The target is a PilZ domain-containing protein from Oceanospirillales.

Target sequence: MGAKKDQGVNPNRRMKERLPIPDLSIRVRQRSIFSLASDWRAAAGVDFNRYGLALQCNMPYKKGNRLYLSFRGPYISLDNVAAQVVSCERSGEGFRVGAVFLYWQEEEQYDVSFDNSLSRIERIYHDQYYSKASA

Starting nanobody, numbered sequentially along the chain: QVQLVETGGGLVQPGGSLRLSCTASGFTVSSYDMTWYRQAPGKQRELVAVIFRRTGRTNYTDSVRGRFTISRDNTKNMVYLQMNSLKPEDTAVYYCNVLGYDSWGQGTQVTVSS

The two are predicted to dock like this:
């Protein structure tokens, strides 16, 4: 049994280790109150865990913006995951965008299915990363 | 020192019931969102049920909704999982934890077999 942290009102979920996610195709759309059409854009995944991720994007997003994400990869198909932007910084020819997933933000709306789906993706990349380290 | 000890597993016939218990020490269960997870052979550990600290609201993965009930007893510092209408697919090691923690105890084995 490992040591237990005091998780008061603000648990350390966003500070959990994030993993590199090579070969995971991510598409992003932003909800717009003035548009009836949604534009999906490709983004490169930088790192990931079941609580949030970082993306390399070709356009900026403002802190507080809501994004919808779709994930595709070997044995991975997950759509319409809501996330909220927490950071956006210029990075190379584009922007590094940090976001947290919304499924865990509110008790009344906690989504166990998204928790499990995102945790499965996290485990796949955890196992890939640490299997290379054990060589 | 923080500990979570799971008990109450066993072998049961399909359609049967079991009640799992989680004894917490080193912290107060009512101060945290408490969970049950399970891990079947060859599968990844999955969240089964959660009980939230502030409201006592509960939520479940779809495959157990209506059959499993998470609860807590704050005076005994314990968390429970009542499992009814058990199916062979429920066979797994069950773990109690704080939501968001990734340190795990030994768990308790549940086997549903005819």
């Amino acid at each position: 049994m490992g040591a237990k942290k005091d998780q008061g009102v603000n648990p350390n979920r966003r500070m959990k280790e994030r993993l590199p996610i090579p070969d995971l195709s991510i598409r992003v759309r932003q909800r717009s109150i003035f548009s009836l059409a949604s534009d999906w854009r490709a983004a490169a995944g930088v790192d990931f865990n079941r609580y949030g991720l970082a993306l390399q994007c070709n356009m900026p997003y403002k802190k507080g913006n809501r994004l919808y994400l779709s994930f595709r990869g070997p044995y991975i198909s997950l759509d319409n995951v809501a996330a909220q932007v927490v950071s956006c910084e210029r990075s190379g020819e584009g922007f590094r965008v940090g976001a947290v997933f919304l499924y865990w933000q509110e008790e009344e709306q906690y989504d166990v299915s998204f928790d499990n789906s995102l945790s499965r993706i996290e485990r796949i990349y955890h196992d890939q990363y640490y299997s290379k380290a054990s060589a | 020192q923080v500990q979570l000890v799971e008990t109450g597993g066993g072998l049961v016939q399909p359609g049967g019931s079991l009640r799992l218990s989680c004894t917490a020490s080193g912290f107060t269960v009512s101060s945290y969102d408490m969970t049950w997870y399970r891990q079947a052979p060859g599968k990844q550990r999955e969240l089964v049920a959660v009980i939230f600290r502030r409201t006592g609201r509960t939520n479940y993965t779809d495959s157990v909704r209506g059959r499993f009930t998470i609860s807590r007893d704050n005076t005994k510092n314990m968390v429970y999982l009542q499992m009814n209408s058990l199916k062979p697919e429920d066979t797994a090691v069950y773990y109690c934890n704080v939501l968001g923690y990734d340190s795990w105890g030994q768990g308790t084995q549940v086997t549903v077999s005819s």

All structures and effects described here come from computation, not from experiment.

Problem: What do L99K and Y101F do in the binder's CDR3?

Solution: Predicted affinity is lower. K99 still rests against target Y110 and F101 finds target P11, but the pose shifts. A charge may be unwelcome where leucine sat, though either substitution could be responsible.

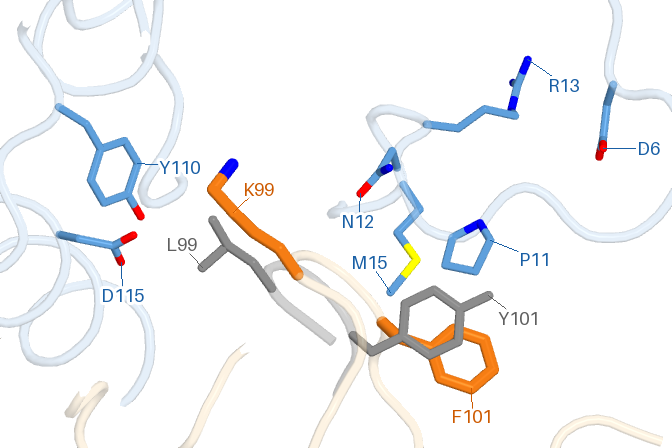
L99K and Y101F near target P11, R13 and Y110, with old side chains gray, new ones orange and target residues blue. Dashes in these pictures mark polar contacts in a single prediction; a bond that most other predictions lack is treated as absent in the text.

Problem: How does N59F in CDR2 fare with D102N in CDR3?

Solution: This candidate is predicted to bind far worse and has no reliable pose. Phenylalanine cannot reproduce the hydrogen bond from binder N59 to the backbone of target Y110, a plausible cost, though D102N may contribute.

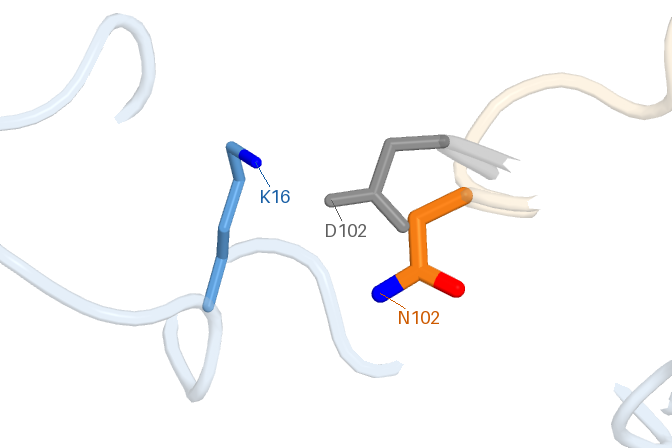
D102N near target K16, overlaid on the earlier pose.

Problem: What about threonines in CDR3, Y101T and S103T?

Solution: The nanobody is predicted to bind more weakly, and its placement becomes uncertain. Neither original residue touches the target steadily, so the contacts offer no explanation.

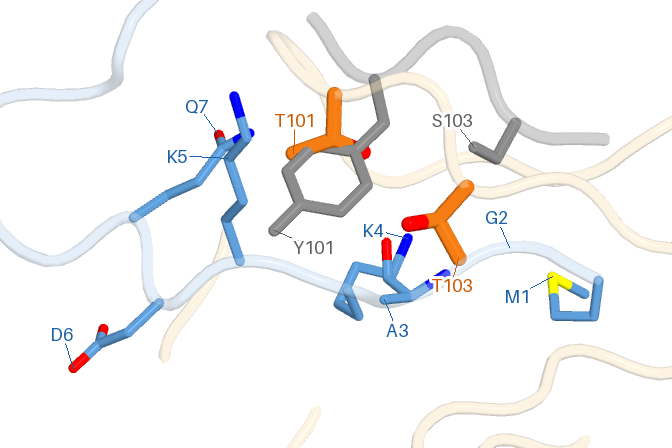
Y101T and S103T overlaid on the earlier pose, with target M1 through Q7.

Problem: What happens with F52R and T55P in CDR2?

Solution: Predicted affinity is much lower, and no convincing pose emerges. In the current lead, F52 lies against target E107 and Y110, while T55 hydrogen-bonds to that same glutamate. Arginine might suit the acid, but losing the aromatic ring or constraining the loop with proline may outweigh that.

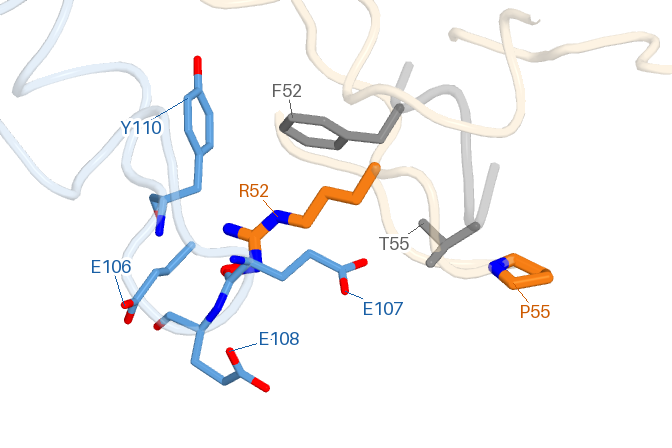
F52R and T55P with target E107, E108 and Y110.

Problem: How do R53N and T55G affect the same loop?

Solution: Predicted affinity is about the same, so the starting design stays. Binder R53's glancing contact with target E107 disappears, as does T55's hydrogen bond, suggesting that this bond is dispensable here.

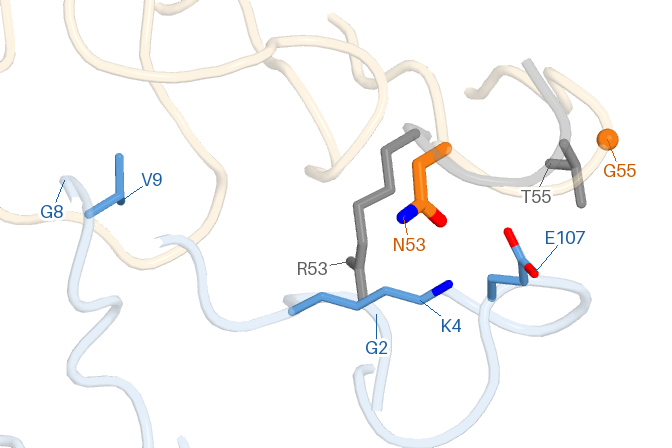
R53N and T55G with target K4, V9 and E107.

Problem: What comes of pairing F27S in CDR1 with R53T in CDR2?

Solution: This candidate is predicted to bind better and becomes the current lead. The pose shifts, yet neither new residue holds a steady contact with the target. The benefit may be indirect and cannot be assigned to either substitution.

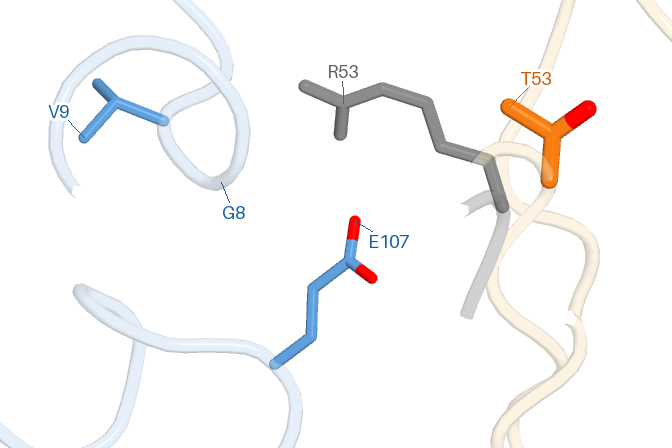
R53T with target G8, V9 and E107.

Problem: How does CDR2 respond to V50T and T55H?

Solution: The nanobody is predicted to bind much more weakly, with no dependable pose. Binder V50 only grazes target Y110 and V112, but a hydroxyl may suit that hydrophobic spot poorly. Since glycine was tolerated at binder position 55, histidine's bulk is a likelier liability than the loss of threonine's hydrogen bond.

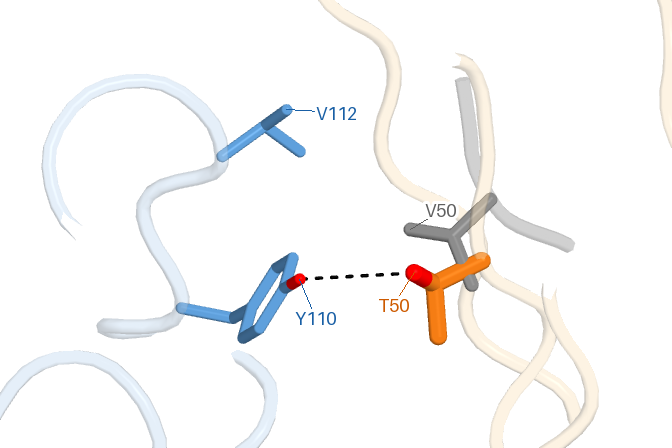
V50T beside target Y110 and V112.

Problem: What does G100Y do in CDR3?

Solution: It lowers predicted affinity. The new ring packs against target Y51, which glycine only brushed, but the binder moves. Despite new contacts elsewhere, binder L99 leaves target R13 and Y110, and binder D102 loses its salt bridge to target K16. That looks like a poor trade.

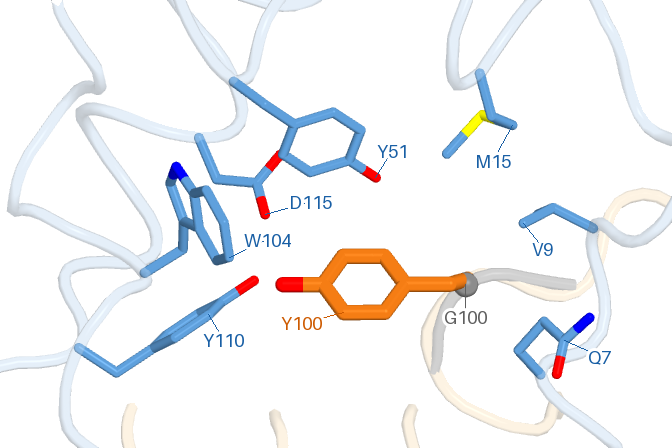
G100Y with target M15, Y51 and Y110, the old binder overlaid on the new pose.

Problem: What about L99I, also in CDR3?

Solution: The candidate is predicted to bind far worse and cannot be placed with confidence. Binder L99 nestles against target R13 and Y110, and its backbone hydrogen-bonds to target N10. Isoleucine is similarly hydrophobic but branches closer to the backbone, so shape probably matters.

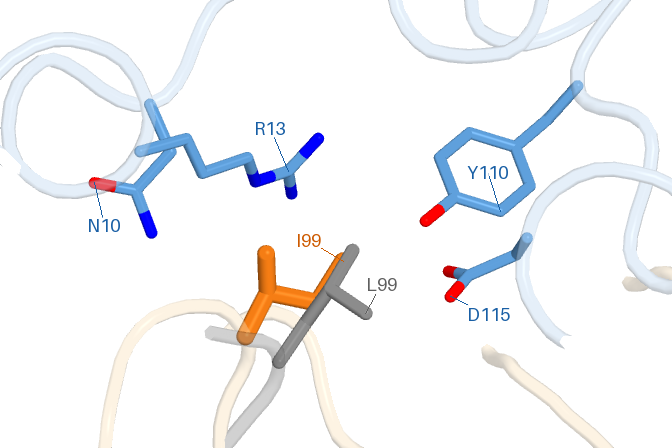
L99I overlaid on the earlier pose, with target N10, R13 and Y110.

Problem: How does R57Y in CDR2 play out?

Solution: Predicted affinity is higher, making this the current lead. Arginine packed against target E108 without forming a salt bridge. Tyrosine lies across target E107 and E108 and hydrogen-bonds to the latter, so a flat ring with a hydroxyl seems to suit these glutamates better than a flexible positive charge. Binder N59 also gains a hydrogen bond to target E107's backbone while losing touch with target V112.

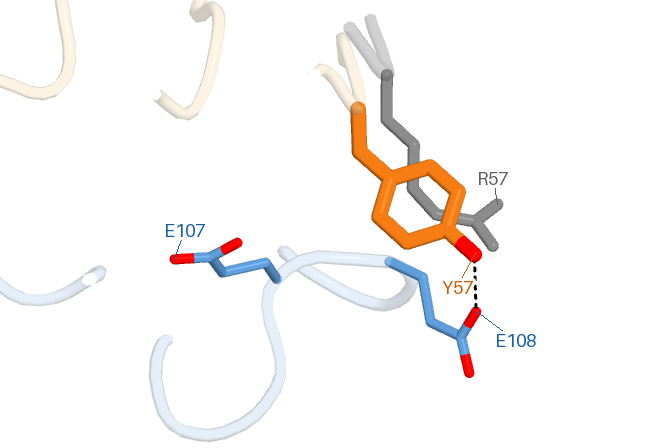
R57Y beside target E107 and E108.

Problem: What follows from L99P in CDR3?

Solution: Predicted affinity falls steeply, leaving no trustworthy pose. Proline lacks leucine's reach toward target R13 and Y110. It also restricts the backbone and has no amide hydrogen, which could disrupt the bond to target N10.

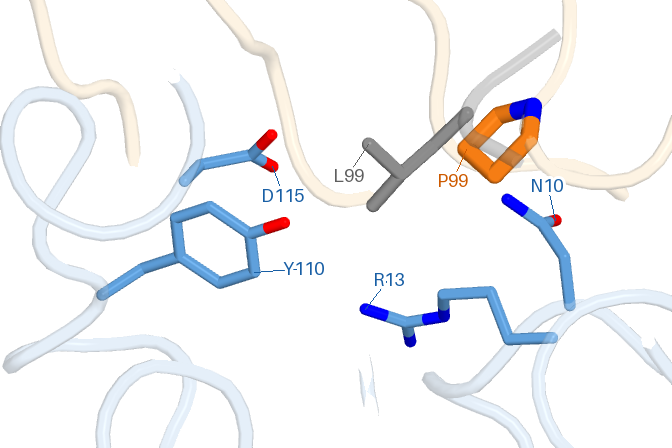
L99P overlaid on the earlier pose, with target N10, R13 and Y110.

Problem: And V50Y in CDR2?

Solution: This candidate is predicted to bind far more weakly, and its pose is unresolved. Tyrosine may crowd target Y110 and V112, which valine touches lightly. Like the earlier threonine, it also brings a hydroxyl to a hydrophobic spot.

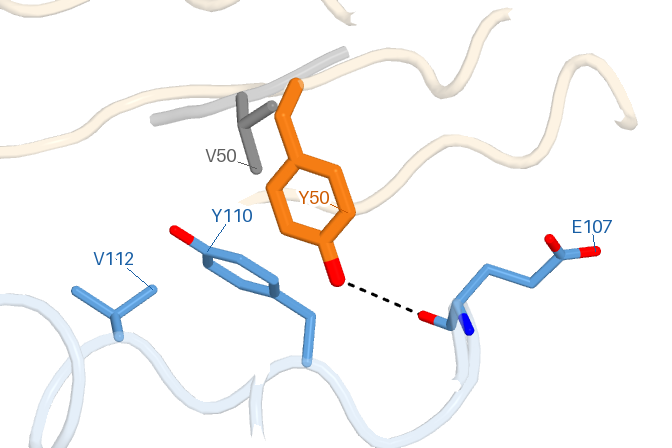
V50Y with target E107, Y110 and V112.

Problem: What do S31D in CDR1 and N59Q in CDR2 do together?

Solution: The nanobody is predicted to bind more tightly, and both substitutions join the current lead. Q59 keeps the packing against target Y110 and the hydrogen bond to target E107's backbone, and adds a bond to the backbone of target E108, plausibly through its longer reach. Binder D31 just brushes target K5. Either substitution could account for the gain.

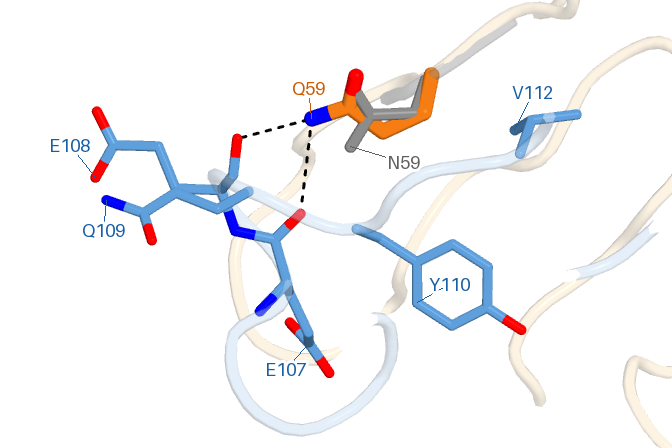
N59Q with target E107, E108 and Y110.

Problem: What if the CDR2 reversion Q59N comes with D102N in CDR3?

Solution: Predicted affinity is lower. The pose shifts, N59 gives up the bond to target E108's backbone, and neutral N102 loses aspartate's salt bridges to target K16 and R50. Both losses may matter, and this candidate cannot separate them.

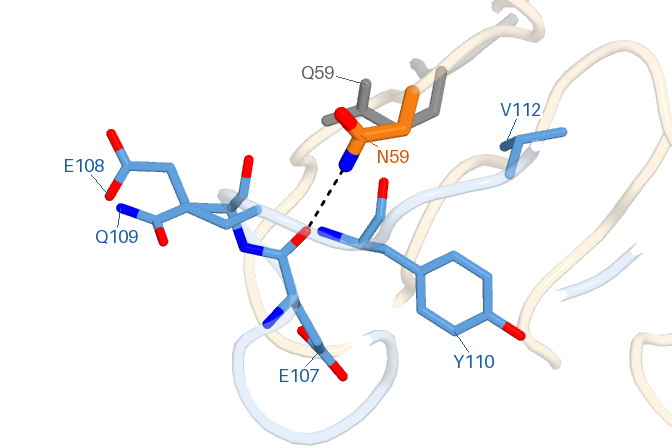
Q59N with target E107, E108 and Y110.

Problem: What does the CDR3 charge reversal D102K do?

Solution: The candidate is predicted to bind worse. The salt bridges to target K16 and R50 give way to faint contacts with target M15 and E122. As a lone substitution, it is cleaner evidence that this basic patch prefers an acidic partner.

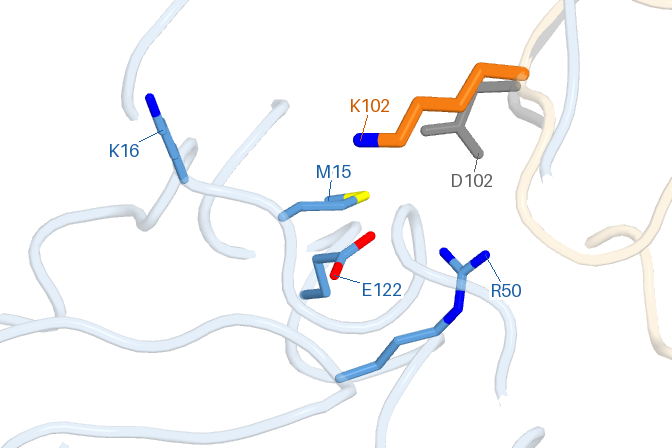
D102K with target M15, K16, R50 and E122.

Problem: How do F52W in CDR2 and L99F in CDR3 fare?

Solution: Together they lower predicted affinity. Both larger side chains still meet target Y110, and W52 adds a hydrogen bond to target E107's backbone. But the pose shifts, binder Y57 comes off target E107, and binder D102 loses its salt bridges. The extra bulk may push these contacts out of alignment.

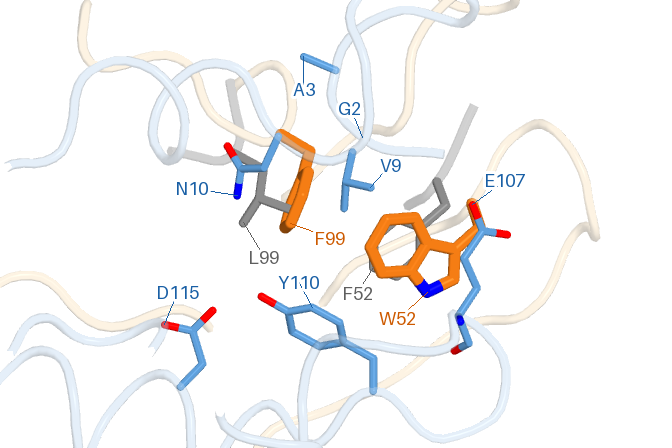
F52W and L99F with target N10, E107 and Y110.

The best design overall carries F27S, S31D, R53T, R57Y and N59Q. It is predicted to bind far better than the starting nanobody, with moderate confidence in the modelled interface.

Final sequence: QVQLVETGGGLVQPGGSLRLSCTASGSTVSDYDMTWYRQAPGKQRELVAVIFTRTGYTQYTDSVRGRFTISRDNTKNMVYLQMNSLKPEDTAVYYCNVLGYDSWGQGTQVTVSS

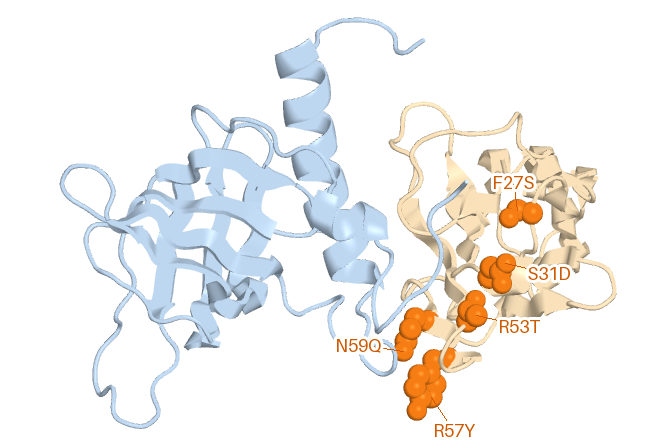
The final complex, with the target pale blue, the binder pale orange and side chains that differ from the start as orange spheres.

The predictions favor a binder that grips the target loop from E107 to Y110 through packing and hydrogen bonds. On the binder, that means phenylalanine at 52, tyrosine at 57 and an amide at 59 that reaches the target backbone, possibly best supplied by glutamine. Leucine suits binder position 99 beside target Y110, where every candidate with a replacement has lower predicted affinity, and small, nonpolar valine suits position 50.

Beyond that loop, the models favor an acid at binder position 102, facing target K16 and R50. In the framework, Q44 meets target R120 and R123, and L47 meets target V112, D115 and N116, though neither binder position was varied. The predictions argue against isoleucine or proline at binder position 99, tyrosine at 50, a positive charge at 102, and added bulk that gains a local contact while displacing the rest of the interface.